How do you get a small helical protein to hold a surface where charged side chains sit right beside greasy ones? The site we are looking at mixes arginines, glutamates and histidines with a few hydrophobic residues, spread over helices and loops. Every polar group a binder covers there gives up water and needs something in return. The target is a DNA-binding MarR family transcriptional regulator from Actinomycetes.

Here is its sequence: MSDSPATLRDLLMATTRTLRKRWHERIRPWELSPHEHRALRVIGNADEPARLGVVAKSLRIVPRSVTEVVDRLESRGLTERLPDPADRRAVCVQLTSDGRRLLTELDAARDADAAEVFTRLDAAERAELARLLRKLADGHDADGHDRESRDGNSVASANEGP

And here is the starting design, a minibinder of 86 residues: SKMYAREVSLFNDEFIYYVDEYKKAKSKSEYEDIYDEAEEALDEVKQATEMYIESGGNNPVILILLKILLIQLKILIKIIKKKIKQ

Backbone model:
């Protein structure tokens, strides 16, 4: 019996929850809160020093709250503030060398933890899973919702429901 | 502890954000994006609750607020799911 798309979604979500649970257990010694960790990642992944407003939007919290998160990271020596050279009214934030090193260690720990989860699959199975997941990721950006929007607007001329 | 009290407030900010985005959404694609993000947030609150308890956290106000967040996110997710499904 083949699995339905809904079953596949549930299986992927369950796998994701397992990875997140193991990750949270692994990062506990660093005593980073969930939003502090997300902030480090957002700031560290930026190509240039990030404006506080961009960080707040990425974390989906209000600007006042992002200031508190960044203050805590800065007090720990993980981030530093600097003025935006293009707009002196704006404040940007970037990782310090200690913050970069911590993020690198967290990524390495995440990768090691993921390896432990996937040892249940042999090498061929992991390669095939990766191939399939890449296929889904490539198609998502190009056509998934856009194709449905064009098609879902009108179903045969007889039906006008919302 | 003070860390988890602050985290509850930040999770509440996220919940308000998803409610606002739901109210603005008009297309099936937008509802699906909010659904995915809200599901992710639900998992994060569940795991934060586990981390709090495992760290020895026992403040009943923090535990109740985390529980309320879980309920709020579950309700929002159900509402969005019905909207997508019609």

All the structures and binding outcomes I describe come from computational prediction, and none has been measured.

At the start, the binder's first helix lies against target residues S33 to H35 and the stretch from R60 to R72, while its second helix reaches the target's R20 and H24. Each variant is built on the running best and compared with it.

We begin with D13S/E37D. In the binder's first helix, D13 rests against the target's I61 and hydrogen-bonds to its S65. In the second helix, E37 only grazes the target's R60. Predicted affinity goes sharply up, and this variant becomes the running best.

The new S13 keeps both contacts and adds a hydrogen bond to the backbone of target V62. D37 settles against target R60 and forms a salt bridge with target R150. The whole binder shifts, and its R6 gains a salt bridge to target E36. Shorter side chains may let it sit closer to the target's R60 to V62 loop, but we cannot divide the credit between the two replacements.

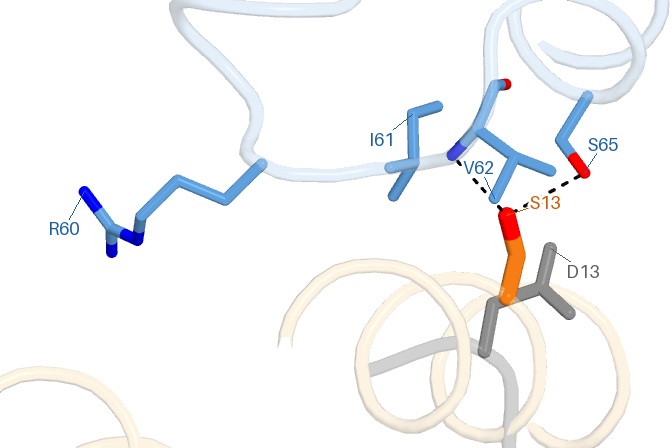
D13S beside target R60, I61, V62 and S65, with the old side chain in gray, the new one in orange and the target's residues in blue. Each close-up shows one of several predicted models, with close polar atoms joined by dashes; the discussion ignores those that don't recur across predictions.

Next is M3Y, near the start of the first helix, where the methionine lies along the target's E31, L32 and S33. The variant's predicted affinity is roughly maintained, so we keep M3. Of those three partners, the tyrosine retains only S33. The first helix also loses hydrogen bonds while the second gains contacts with target R17 and R20, and these changes may offset each other.

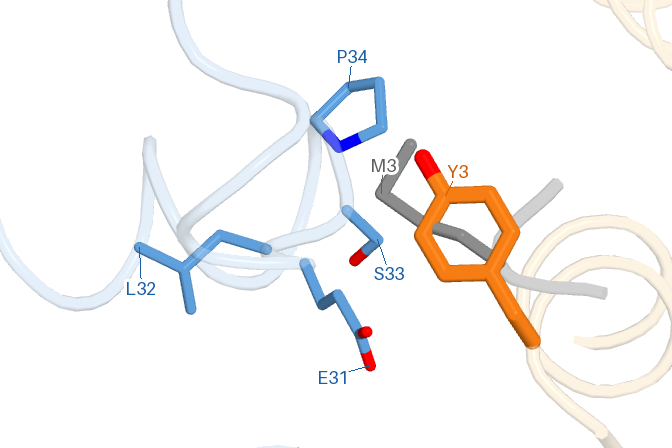
M3Y with target residues E31, L32, S33 and P34.

D36E lengthens an acid in the second helix that touches and hydrogen-bonds to the target's H145. The computed change in binding is essentially none, and the running best stands. The glutamate hardly reaches that histidine, which suggests that the original hydrogen bond contributes little.

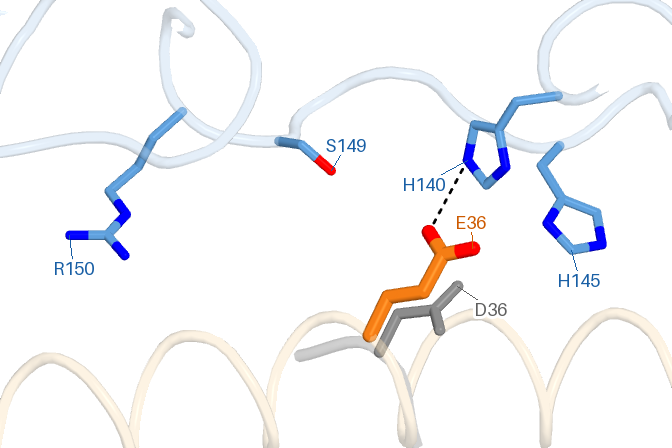
D36E with target residues H140, H145, S149 and R150.

Now consider E7W. The binder's E7 nestles against target S33, P34 and H35, with hydrogen bonds to the serine and to both the side chain and backbone of the histidine. Predicted affinity comes out about flat, and E7 stays. The tryptophan gives up those bonds and lies against target H24, S33 and P34, while the binder's M3 loses its contacts. Burying a broad ring, together with new hydrogen bonds from binder Q47, may make up for what is lost.

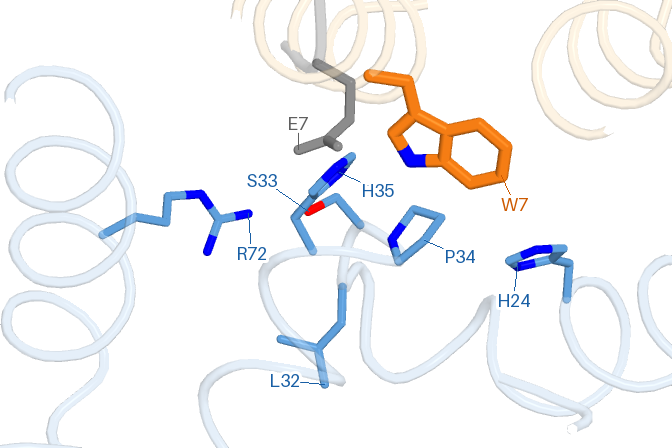
E7W among target residues including H24, S33, P34 and H35.

E14W/Q47E alters both helices. The binder's E14 hydrogen-bonds to target H35, forms a salt bridge with R38 and touches R60, while its Q47 leans on target R20 and H24. This variant's modelled affinity decreases greatly, and we carry neither replacement forward.

W14 contacts target H35 and R60 and hydrogen-bonds to the backbone of L59, but cannot make the salt bridge. E47 pairs with target R20 and lets go of H24. The cost could come from bulk at one position, charge at the other, or both. Notice that a new salt bridge is no guarantee of a better design.

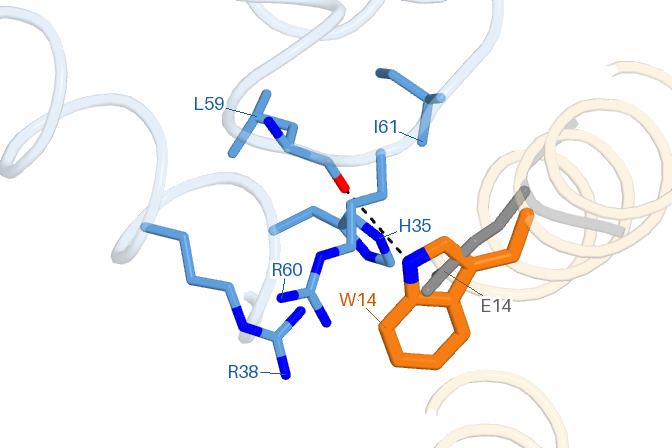
E14W with target residues H35, R38, L59, R60 and I61.

L10F/F11Y changes two neighbours in the first helix. L10 touches the target's H35, E68 and V69, and F11 sits against that same histidine. The predicted change in binding is an increase, and both replacements join the running best.

F10 keeps target H35 and V69, leaves E68, and reaches L59 and I61. Y11 meets the histidine as its predecessor did. A plausible reading is that the larger ring at position 10 covers the target's hydrophobic patch more fully, although neither replacement is tested alone.

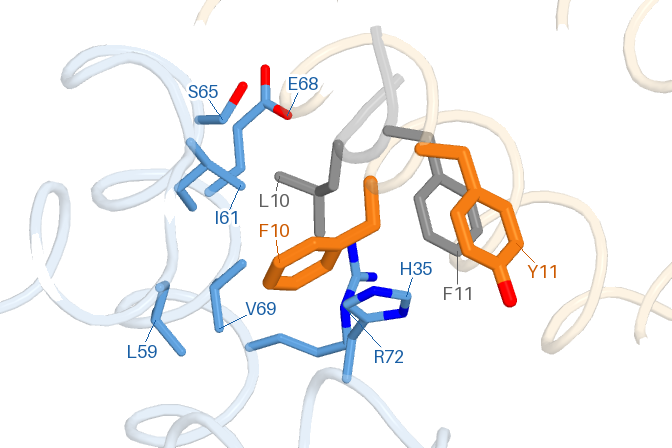
L10F/F11Y among target residues including H35, L59, I61, E68 and V69.

With S13Y/E50D we return to the binder's S13, which touches target I61 and hydrogen-bonds to S65 and the V62 backbone. We also shorten E50, a second-helix residue salt-bridged to target R17. Predicted affinity goes steeply down, and the running best is unchanged. The variant cannot be placed reliably on the target, so there are no new contacts to read. A tyrosine may be too large for a spot that accepts aspartate or serine, but the shorter acid could also be responsible.

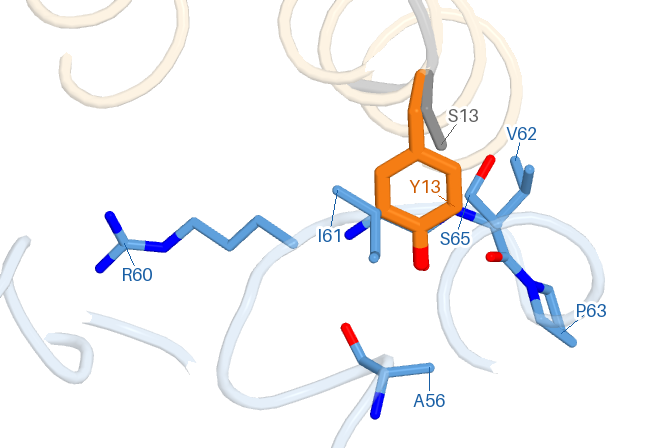
S13Y, laid onto the earlier design's pose, with target residues including I61, V62, P63 and S65.

Q47D is a single replacement in the second helix. In the running best, Q47 lies against target R17 and R20, hydrogen-bonding to the backbone of the first and also bonding to the second. The variant's predicted affinity decreases by a wide margin, so we keep the glutamine.

The aspartate is left with only a salt bridge to target R20. The binder shifts, and its S13 loses touch with target I61. Glutamine's amide can both donate and accept hydrogen bonds, whereas a carboxylate can only accept. That may be why both variants with an acid here fare badly, even though glutamate matches glutamine in length.

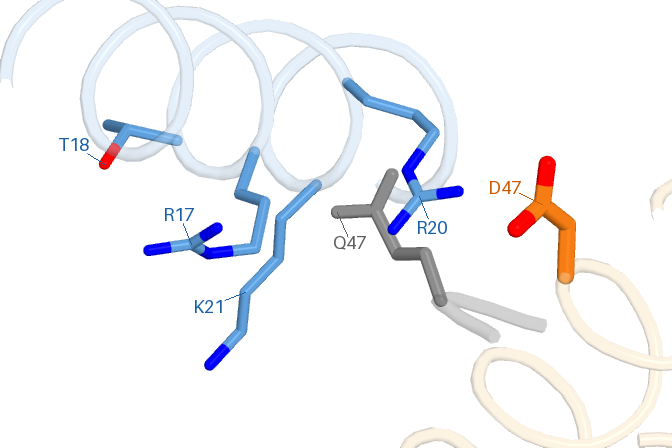
Q47D with target residues R17, T18, R20 and K21.

Staying on the second helix, we have E40R/E44D. The binder's E40 forms salt bridges with target R60 and R150, and its E44 touches target R20 and also pairs with R150. The computed change in binding is a large decrease, and the variant is set aside.

R40 now puts a positive charge beside target R60, and D44 finds no lasting partner. The binder moves, and its S13 loses its hold on target I61 and V62. Repulsion and lost salt bridges are the likely causes, though we cannot separate the charge reversal from the shortening.

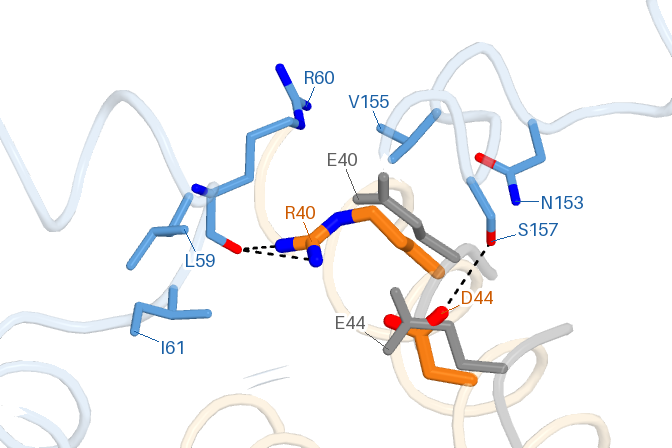
E40R/E44D, with the old binder laid onto the new pose, near target L59, R60, I61, N153, V155 and S157.

L70I takes us to the binder's third helix, where the leucine makes no persistent contact with the target. Predicted affinity stays about level, and L70 remains. The isoleucine makes no persistent contact either, as you might expect of a conservative replacement away from the interface.

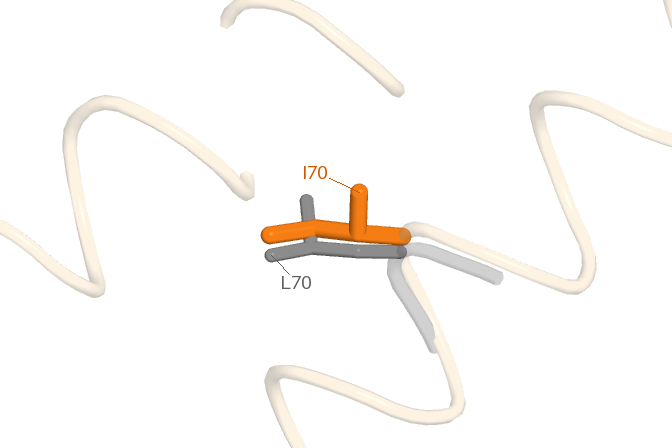
L70I, with no target residue close enough to be drawn.

Y11Q/S29I replaces the first-helix ring that rests on target H35, along with a second-helix serine that hydrogen-bonds to target H145. The variant's expected affinity decreases sharply, and neither replacement is kept. No trustworthy arrangement of the complex emerges. Losing the aromatic contact with the histidine is a reasonable suspicion, but the isoleucine may contribute too.

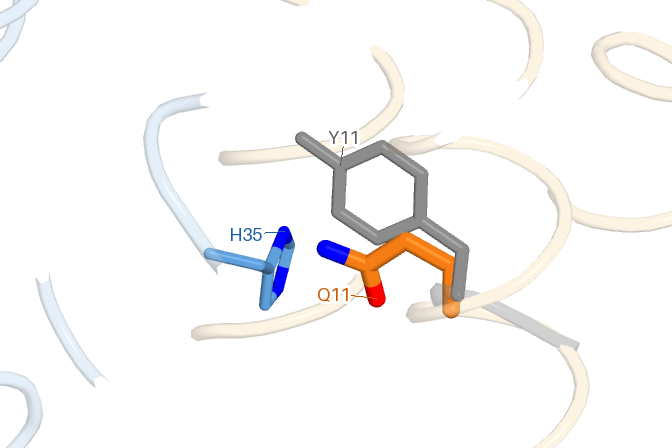
Y11Q, laid onto the earlier design's pose, beside target H35.

E14Q removes a charge from the first helix while preserving the side chain's shape. At this stage, E14 forms salt bridges with the target's R38 and R150. The modelled change in binding is an increase, making this the running best.

Q14 trades both salt bridges for a hydrogen bond to the backbone of target L59, and the binder's Y4 comes to rest on target H24. A neutral amide probably costs less to pull out of water, and it can donate to a backbone carbonyl. The tryptophan in E14W/Q47E reaches the same backbone, but it is much bulkier and comes with an acid at position 47, so that bond alone does not ensure a gain.

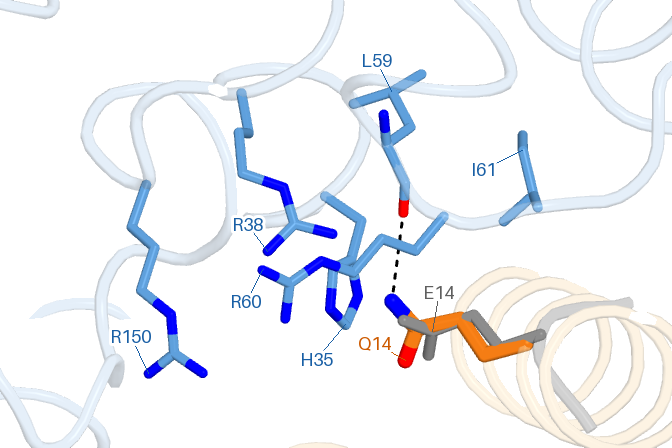
E14Q with target residues H35, R38, L59, R60, I61 and R150.

D33M replaces a second-helix aspartate that has no stable partner on the target. Predicted affinity is more or less flat, and we keep D33. The methionine only brushes target R147, probably burying too little surface to matter.

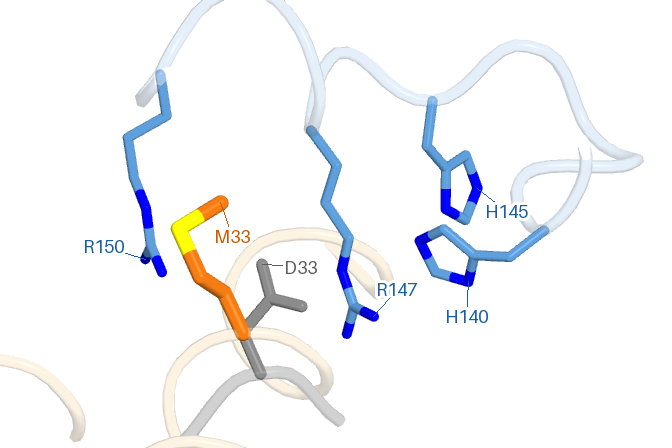
D33M with target residues H140, H145, R147 and R150.

M3E revisits the binder's M3, which now touches target H24 and S33. The variant's computed affinity is largely maintained, and the running best holds. The glutamate makes only glancing contact with target E31 and L32. With tyrosine and glutamate each doing about as well as methionine, this position seems to carry little of the load.

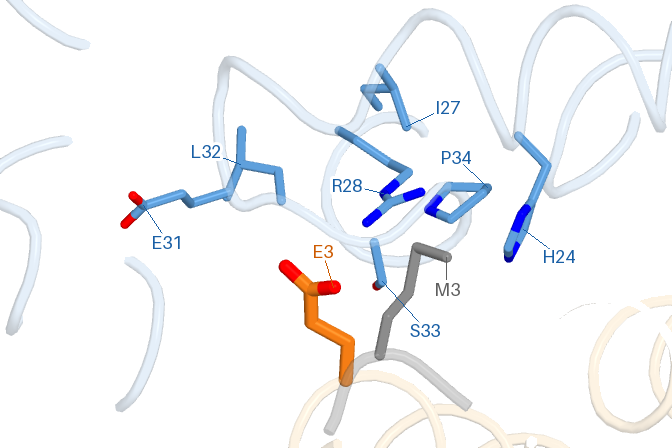
M3E among target residues including H24, E31, L32 and S33.

Y11D/D33A puts an acid in place of the binder's ring against target H35, and trims the binder's D33, which has no regular contact. The predicted change in binding is a decrease, so the variant is not adopted. D11 scarcely reaches the histidine, and A33 just skims target H145. Since position 33 tolerates methionine, and both variants lacking a ring at position 11 lose ground, the missing ring is the likelier cause, though no variant isolates it.

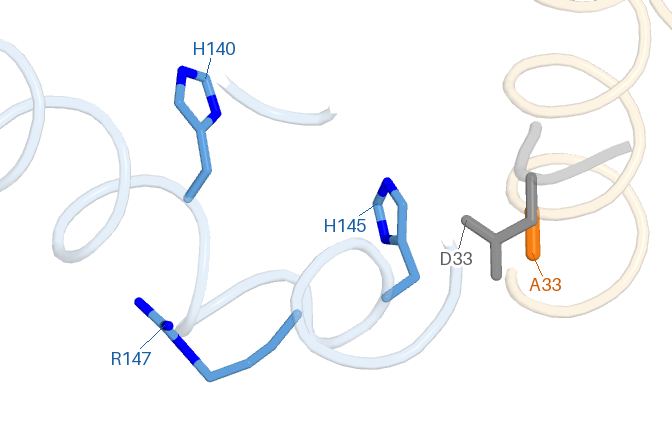
D33A with target residues H140, H145 and R147.

The best design overall, then, is the starting binder with L10F/F11Y/D13S/E14Q/E37D. It is predicted to bind far better than the start, and its interface is modelled with confidence.

Here is its sequence: SKMYAREVSFYNSQFIYYVDEYKKAKSKSEYEDIYDDAEEALDEVKQATEMYIESGGNNPVILILLKILLIQLKILIKIIKKKIKQ

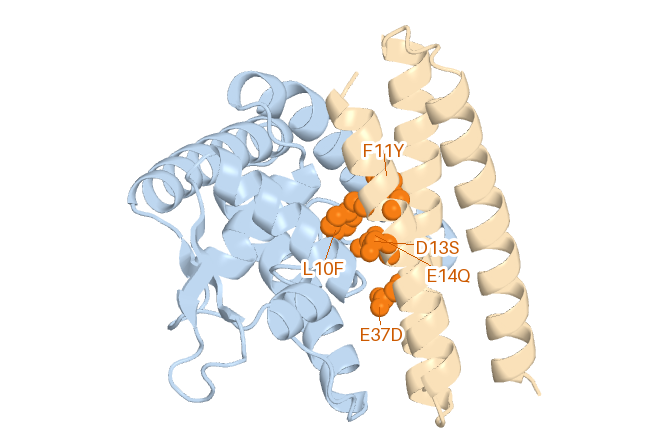
The whole final complex, with the target in pale blue, the binder in pale orange and the side chains that differ from the start as orange spheres.

So what does this target want from a binder? On the first helix, the predictions favor aromatic rings at positions 10 and 11, both against target H35, with the first extending to L59 and I61. They favor neutral polar side chains that can bond to the target's backbone: a small serine at 13 for V62, and a glutamine at 14 for L59. Of these gains, only the glutamine's is established by a single replacement. Binder position 7 covers target S33 and P34 with either glutamate or tryptophan, and positions 3, 33, 36 and 70 seem indifferent to the replacements tried.

On the second helix, the predictions favor acids at 37, 40 and 44, around the target's R60, R150 and R20, although that evidence comes from paired replacements. They also favor a glutamine at 47, against target R17 and R20. They argue against an acid at 47 and, less certainly, against bulk at 13, a positive charge at 40 or losing the ring at 11. For all its arginines, this surface is predicted to reward negative charge only in particular places, and at binder positions 14 and 47 it prefers a neutral amide that reaches its backbone.